# Nanobody variants against a Hyphomicrobiales toxin

The target was a toxin from Hyphomicrobiales, or possibly one domain of it.

Target sequence: MRNFFLSIDAETDIQDIYIFSEEKWGEQQAQTYVYDLYEAFNTIGDNPRMGRLRRELGDGIRSLPHGSHVVFFMEWQGETAIMRVLHKSRDYEELFETYNPAPSIKSSKYGK

Starting nanobody, numbered sequentially along the chain: QLQLVESGGGLVQPGGSLRLSCEASGSISGIKMMAWYRQAPGKQRELVAWITRLNVILYADSVKGRFTISRDNAKNTVYLQMNSLRPEDTAIYYCAANDNYRIRGADHWGKGTPVTVSS

Predicted starting complex, target first:
């Protein structure tokens, strides 16, 4: 079994989702959605080859849909890094053209 | 080593209030979230509330509107304000911390602080 962790960018994505969901649907539905999202991360960590391999977005990037969002993850030094949690309507190819996950992963995993 | 120290438990009448505190010390740099769990006699330990380092907050349905979790990052302390207490809130309350964002279970546990709500 592999450990998993969230990049700083993914942590911020989830905070934004929580705030938006609470404003739009109320505290109960926002908390349920976010709880289920964290459960999905546990499942990904247990099964890091699940989801769709997204070669068009970059080497080793995988995705898994979750509700209105898509979870993007990759292997990082023997562990599973949750890179981003993005709304399903986003243009992923444009976003990932210039996206470098390394600073966000290093900050989250090593503290600085 | 990470240490979690709870305080603020005690005996209180129904409808009363208590404020629990949990101070984290030692190897704290890796903590991603802190939580309160409780365990009543004969029951499984259950999540009461948790809070991430970015203030994403979850409550158990049974405590929503009555309990408030908060965090003082400068003091590495998490609080649980418990209002309108009921006899079914009687339990040992445990502070917990995770080095990741898991919701089920925790990497680190305090020793617990008992809370008794009775007339």
């Amino acid at each position: 079994m592999r450990n998993f962790f969230l990049s700083i960018d993914a942590e911020t994505d989830i905070q934004d989702i929580y705030i938006f969901s609470e404003e739009k649907w109320g505290e109960q539905q926002a908390q349920t959605y976010v709880y289920d999202l964290y459960e999905a991360f546990n499942t990904i960590g247990d099964n890091p080859r699940m989801g769709r391999l997204r070669r068009e977005l970059g080497d080793g990037i995988r995705s898994l849909p979750h509700g209105s969002h898509v979870v993007f993850f990759m292997e990082w030094q023997g562990e599973t890094a949750i890179m981003r949690v993005l709304h399903k309507s986003r243009d992923y190819e444009e976003l990932f053209e210039t996206y470098n996950p390394a600073p966000s992963i290093k900050s989250s995993k090593y503290g600085k | 080593q990470l240490q979690l120290v709870e305080s603020g438990g005690g005996l209180v009448q129904p409808g009363g209030s208590l404020r629990l505190s949990c101070e984290a010390s030692g190897s704290i740099s890796g903590i991603k979230m802190m939580a309160w769990y409780r365990q009543a006699p004969g029951k499984q330990r259950e999540l009461v509330a948790w809070i991430t380092r970015l203030n994403v907050i979850l409550y158990a349905d049974s405590v929503k509107g009555r309990f408030t979790i908060s965090r003082d990052n400068a003091k590495n302390t998490v609080y649980l304000q418990m209002n309108s207490l009921r006899p079914e809130d009687t339990a040992i309350y445990y502070c917990a911390a995770n080095d990741n964002y898991r919701i089920r279970g925790a990497d680190h546990w305090g020793k617990g602080t008992p809370v008794t709500v009775s007339s």

All structures and binding effects described here were computed predictions, not laboratory measurements.

## 1. p.Leu54Phe

Binder Leu54, in CDR2, lay against target Glu11 and hydrogen-bonded through its backbone to Gln15. The short version: likely no change in predicted binding, so the parent sequence stood. Phenylalanine kept both interactions and added packing on Gln15, apparently to little effect.

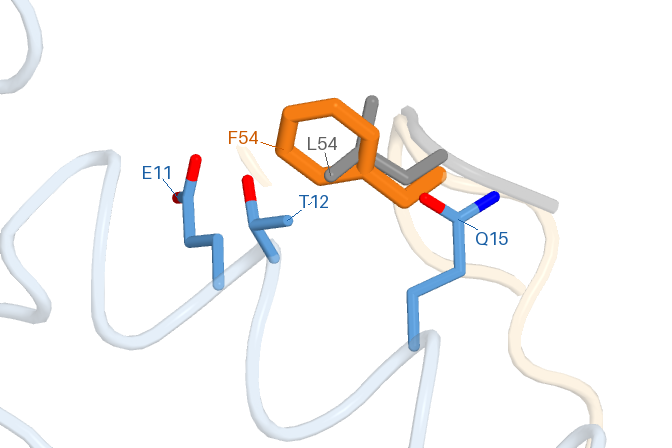
The p.Leu54Phe site, with the old side chain gray, the new one orange, and target Glu11, Thr12 and Gln15 blue. In every panel, a dashed line is a polar contact in that particular model; the text goes by what most predictions agree on, which may be fewer bonds.

## 2. p.Arg102Asn

Binder Arg102, in CDR3, rested on target Phe4. On a quick pass, the mutation seemed to help predicted binding, and it entered the parent sequence. Asparagine kept that contact and hydrogen-bonded to target Asn3 and Asn42, while binder Arg104 gained packing on Asn42 and a salt bridge to target Asp46. The shorter side chain may have let the loop settle closer.

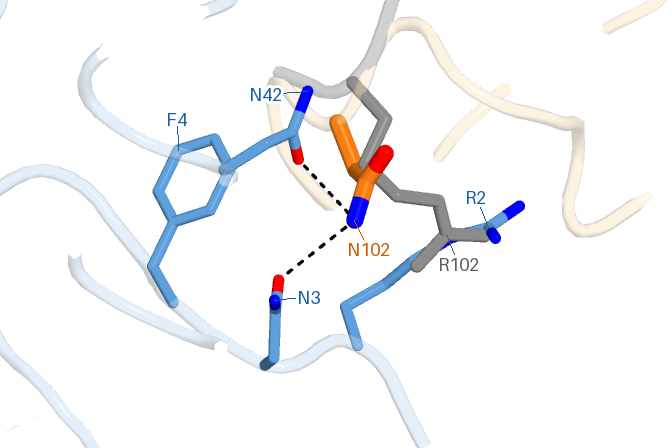
Mutation p.Arg102Asn with target Asn3, Phe4 and Asn42.

## 3. p.Val56Trp

Binder Val56, in CDR2, sat against target Tyr18 and Val34. If tested, the variant was expected to come out far behind the parent sequence, and it was dropped. No reliable complex emerged, possibly because the indole was too large to fit between these helical residues.

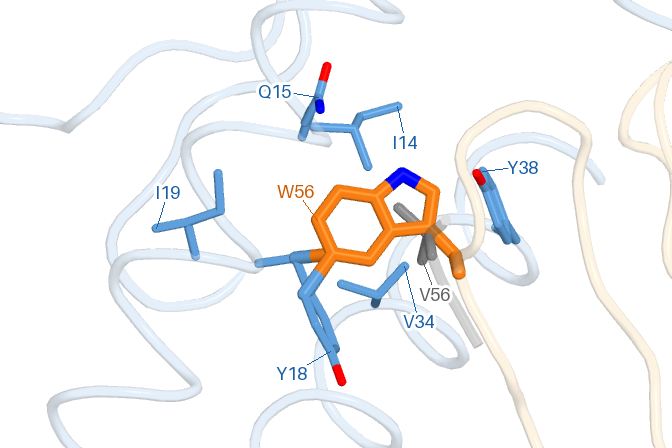
Mutation p.Val56Trp with target Ile14, Tyr18 and Val34.

## 4. p.Ile57Pro

Binder Ile57, in CDR2, only grazed target Tyr18 and Gln31. In short, predicted binding was likely unchanged, and isoleucine stayed. Proline packed against Tyr18, while binder Val56 traded target Val34 for Gln15 and binder Asn102 lost its hydrogen bond to target Asn42. The gains and losses may have cancelled.

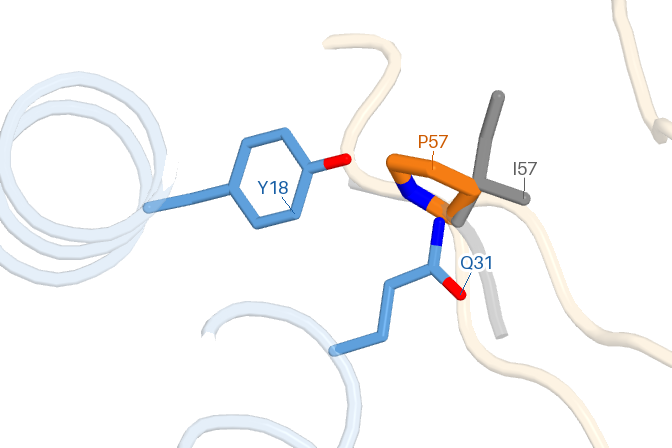
Mutation p.Ile57Pro with target Tyr18 and Gln31.

## 5. p.Asp107Met

Binder Asp107, in CDR3, had no consistent target contact. At a glance, the mutation seemed to hurt modelled binding, and it was not kept. The nanobody could not be placed with confidence, so contacts did not explain the result.

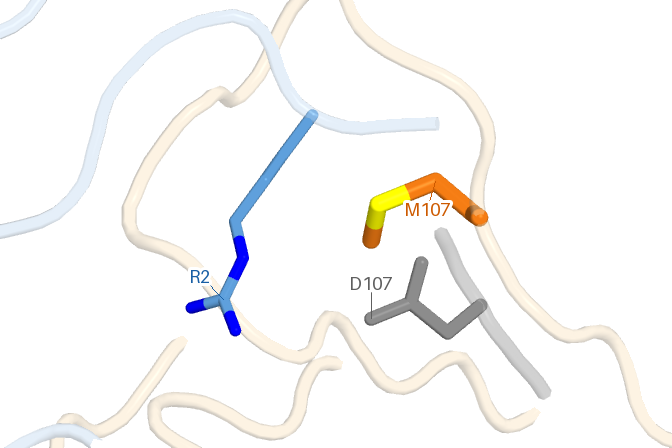
Mutation p.Asp107Met with target Arg2.

## 6. p.Tyr59His

Binder Tyr59, in CDR2, brushed target Glu27 and Gln31. The variant was predicted to come out ahead of the parent sequence in a test, and replaced it. His59 hydrogen-bonded to Gln31 through both backbone and side chain, suggesting that the smaller polar ring better suited this amide.

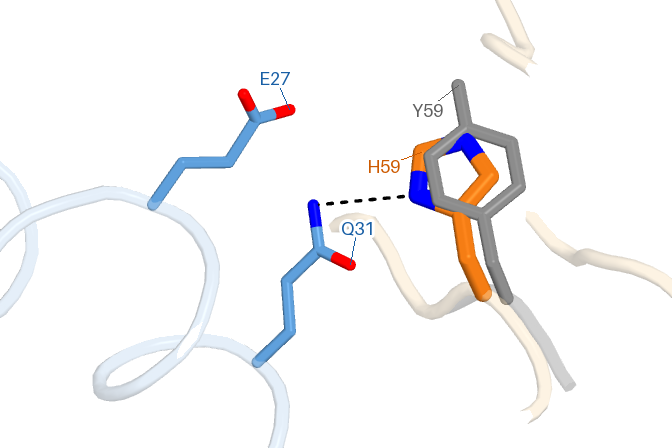
Mutation p.Tyr59His with target Glu27 and Gln31.

## 7. p.Asn102Thr

In the current parent sequence, Asn102 hydrogen-bonded to the backbone of target Met1. The short version: likely worse predicted binding, so asparagine remained. Threonine only skimmed target Phe4 and Asn42, although binder Asn100 gained a hydrogen bond to the Phe4 backbone. The hydroxyl perhaps lacked the amide's reach.

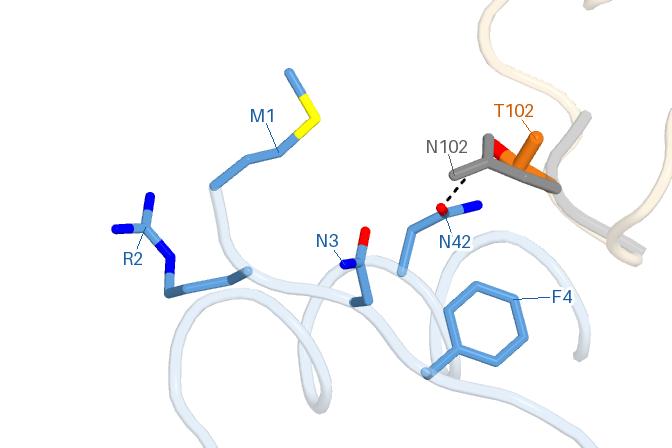
Mutation p.Asn102Thr with target Met1, Phe4 and Asn42.

## 8. p.Leu58Ile

Binder Leu58, in CDR2, leaned on target Gln31 and Tyr35. A quick pass suggested better computed binding, and the mutation was carried forward. Isoleucine packed against target Val34, Tyr35 and Tyr38, while binder Asn100 lost its packing on target Arg2. Branching nearer the backbone probably directed the side chain onto a more hydrophobic part of the helix.

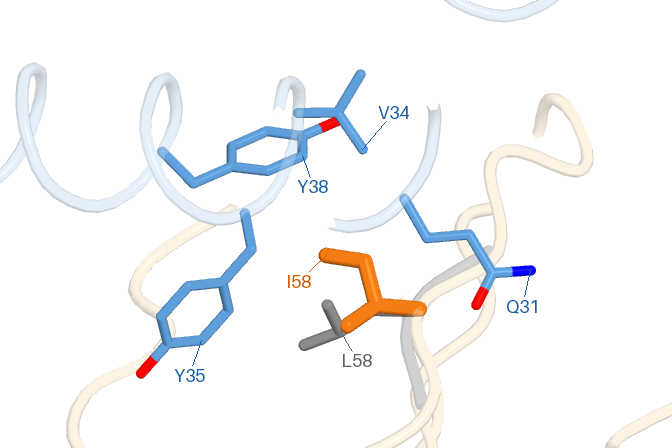
Mutation p.Leu58Ile with target Gln31, Val34, Tyr35 and Tyr38.

## 9. p.Asn55Met/p.Val56Met/p.Asn102Thr

In CDR2, Asn55 grazed target Tyr18, and Val56 nestled among target Ile14, Gln15, Tyr18 and Val34. Binder Asn102 brushed target Phe4 and Asn42. If tested, the variant was expected to fall far behind the parent sequence, and it was discarded. No dependable binding geometry was found. Crowding at position 56 was plausible, but p.Asn102Thr had already fared worse alone, and the effects could not be separated.

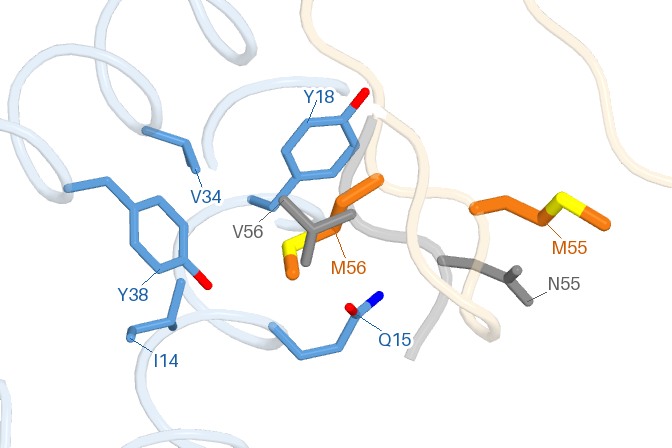
Mutations p.Val56Met and p.Asn55Met with target Ile14, Gln15, Tyr18 and Val34.

## 10. p.Leu54Phe/p.Asp99Met/p.Asn102Tyr

Binder Leu54 lay against target Glu11 and Gln15, with a backbone hydrogen bond to the latter. In CDR3, Asp99 had no stable target partner, and Asn102 skimmed target Phe4 and Asn42. In brief, predicted binding was likely much worse, and the parent sequence stood.

Phe54 preserved its contacts, Met99 made no lasting ones, and Tyr102 rested on target Arg2 and Asn42. Binder Ile58 exchanged target Tyr38 for Gln31, while binder Arg104 gained a hydrogen bond to target Thr43 and binder Asp107 a salt bridge to Arg2. Since p.Leu54Phe had earlier looked neutral, the CDR3 mutations were the likelier cause.

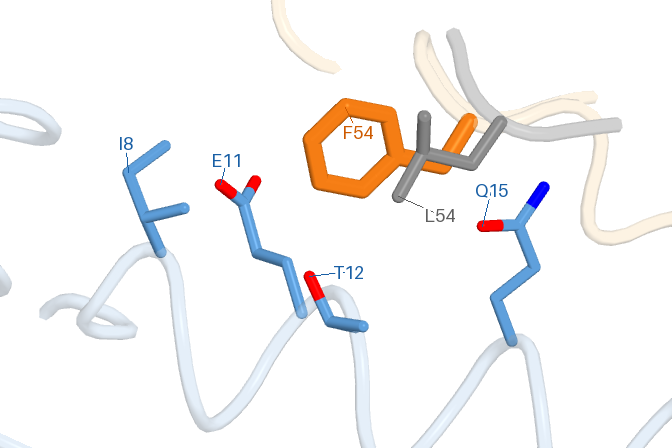
Mutation p.Leu54Phe with target Ile8, Glu11 and Gln15.

## 11. p.Ile103Thr

Binder Ile103, in CDR3, covered target Tyr35, Tyr38 and Glu39. On a quick look, the mutation seemed to weaken predicted binding, and it was left out. Threonine kept both tyrosine contacts and hydrogen-bonded to target Asn42, but the Glu39 packing disappeared, as did binder Arg104's salt bridge to that residue. The new bond apparently could not offset these losses.

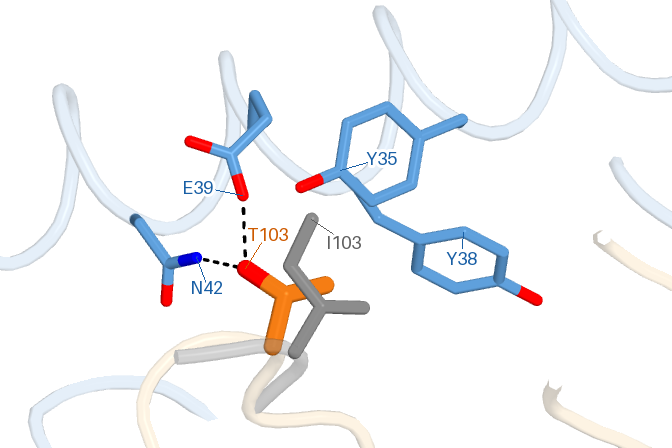
Mutation p.Ile103Thr with target Tyr35, Tyr38, Glu39 and Asn42.

## 12. p.Ser29Thr/p.Tyr101Val/p.Asn102Tyr

Ser29, in CDR1, lightly touched target Lys112. In CDR3, Tyr101 packed against target Phe4, Leu6, Glu11 and Tyr38 and hydrogen-bonded to Glu11, while Asn102 grazed target Phe4 and Asn42. In a test, the variant was predicted to trail the parent sequence by far, so it was set aside.

Val101 retained only Leu6 and Tyr38. Thr29 packed on Lys112, Tyr102 lay against Phe4 and bonded to its backbone, and binder Lys32 and Asn100 reached target Glu11 and Phe5, respectively. Losing Tyr101's ring and hydroxyl may have outweighed these gains, though no variant isolated that mutation.

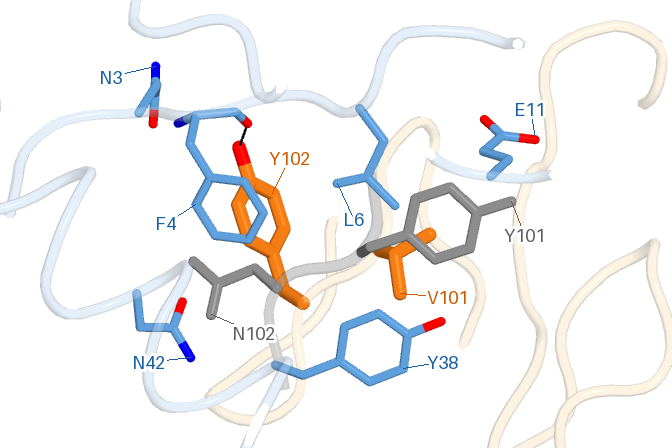
Mutations p.Tyr101Val and p.Asn102Tyr with target Phe4, Leu6, Glu11 and Tyr38.

## 13. p.Val56Trp

Binder Val56 was now surrounded by target Ile14, Gln15, Tyr18 and Val34. The short version: likely far worse computed binding, so valine stayed. As in variant 3, no trustworthy complex formed, again suggesting too little room for tryptophan.

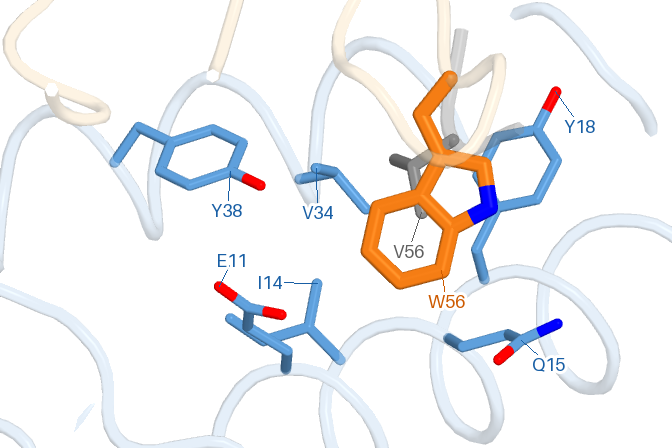
Mutation p.Val56Trp with target Ile14, Gln15, Tyr18 and Val34.

## 14. p.Tyr101Ser/p.Asn102Ser/p.Arg104Asn

Binder Tyr101 contacted target Phe4, Leu6, Glu11 and Tyr38, and binder Asn102 brushed target Phe4 and Asn42. Binder Arg104 rested on Asn42 and formed salt bridges with target Glu39 and Asp46. A quick pass suggested a large loss of predicted binding, and the variant was dropped. All three replacements made only glancing contacts, and binder Ile58 lost Tyr38. Removing aromatic packing and charge pairing together probably undermined CDR3's hold.

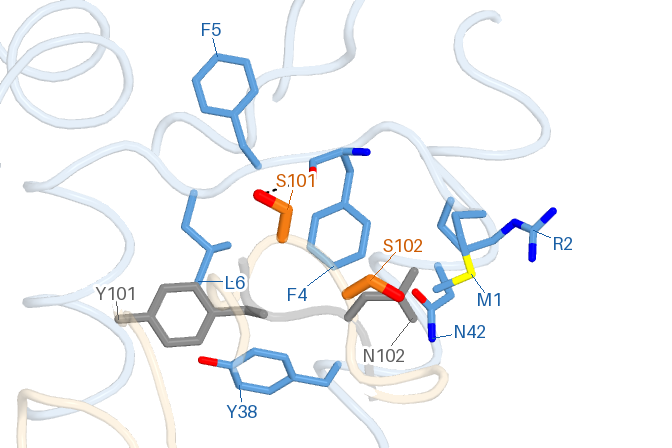
Mutations p.Tyr101Ser and p.Asn102Ser with target Arg2, Phe4, Tyr38 and Asn42.

## 15. p.Met33Val/p.Asn55Asp/p.Gly105Ser

Met33 in CDR1 and Gly105 in CDR3 had no persistent target contacts, while binder Asn55 skimmed target Tyr18. If tested, the variant was expected to finish ahead of the parent sequence, and all three mutations were kept. Their contacts were essentially unchanged, but binder Arg104 gained a hydrogen bond to target Thr43. An indirect effect on loop shape was possible, though no single mutation could be credited.

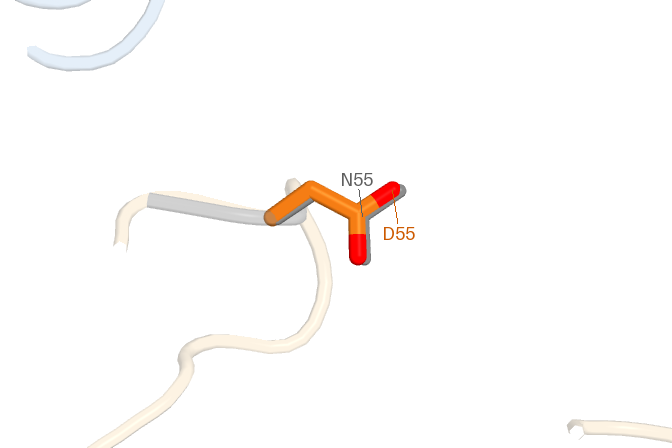
Mutation p.Asn55Asp, with no target residue near enough to be drawn.

## 16. p.Thr52Met

Binder Thr52, in CDR2, just reached target Tyr38. In short, modelled binding was likely far worse, and threonine remained. Methionine packed against Tyr38, and binder Tyr101 gained target Phe4. However, binder Val56, Ile58 and Asn102 lost their interactions with target Ile14, Tyr38 and Asn42, respectively. The longer side chain may have displaced its neighbors.

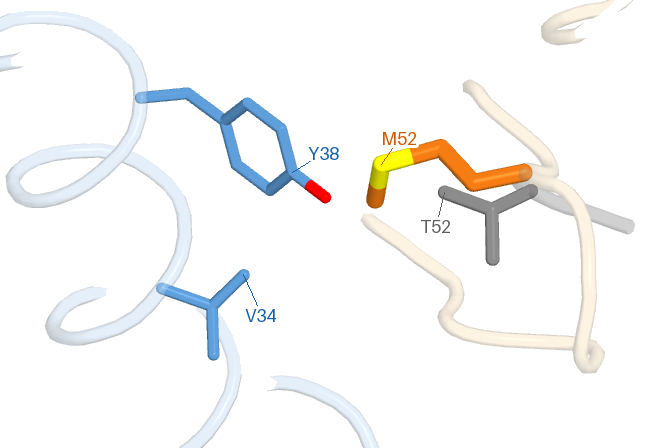
Mutation p.Thr52Met with target Val34 and Tyr38.

## 17. p.Ile57Trp

Binder Ile57 made faint contact with target Tyr18, Gln31 and Val34. At a glance, the mutation seemed to hurt predicted binding, and it was not adopted. Trp57 hydrogen-bonded to target Tyr18 and Glu27, but binder Val56 lost target Ile14. Accommodating the large ring perhaps loosened the adjacent hydrophobic packing.

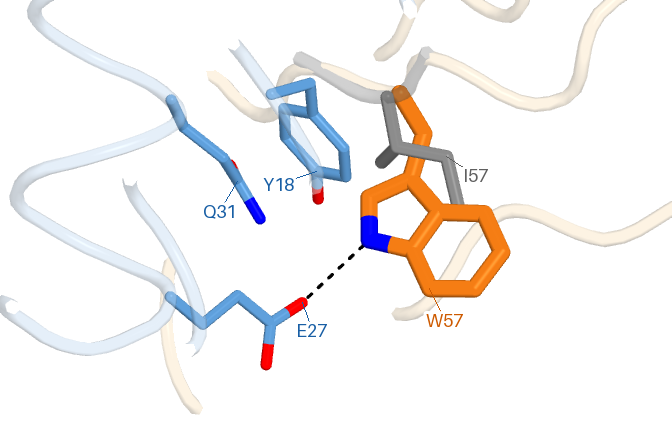
Mutation p.Ile57Trp with target Tyr18, Glu27 and Gln31.

## Final design and target preferences

The best design was variant 15, carrying p.Met33Val/p.Asn55Asp/p.Leu58Ile/p.Tyr59His/p.Arg102Asn/p.Gly105Ser. It had a confidently modelled interface and far better predicted binding than the start.

Final sequence: QLQLVESGGGLVQPGGSLRLSCEASGSISGIKVMAWYRQAPGKQRELVAWITRLDVIIHADSVKGRFTISRDNAKNTVYLQMNSLRPEDTAIYYCAANDNYNIRSADHWGKGTPVTVSS

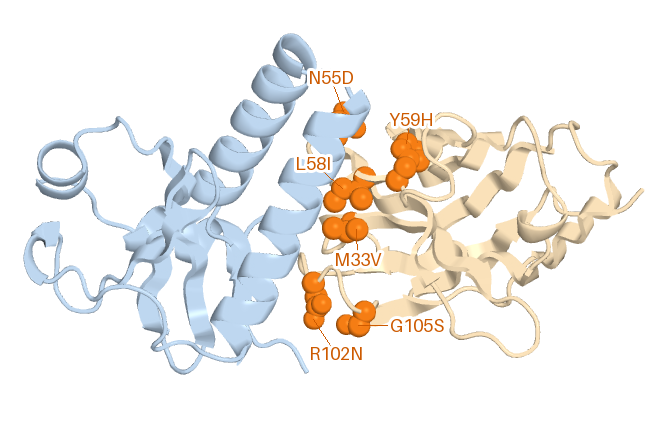
The final complex, with the target pale blue, the binder pale orange, and side chains differing from the start as orange spheres.

In CDR2, the predictions favored compact, branched hydrophobic residues against the target's helices: Val56 among target Ile14, Gln15, Tyr18 and Val34, and Ile58 on target Val34, Tyr35 and Tyr38. Binder His59 supplied hydrogen bonds to target Gln31. Binder Trp50 on target Tyr38 and binder Arg53 paired with target Glu11 were also part of the interface but were never varied.

In CDR3, they favored asparagine at 102 over arginine or threonine, and hydrophobic Ile103 against the target's tyrosines. Aromatic Tyr101, bonded to target Glu11, and positively charged Arg104, paired with target Glu39 and Asp46, looked worth preserving, although both were changed only in combinations.

Binder positions 54 and 57 tolerated phenylalanine and proline, respectively. The predictions disfavored bulkier residues at 52 and 56, tryptophan at 57, methionine at 107, and new hydrogen bonds gained at the expense of existing packing or salt bridges.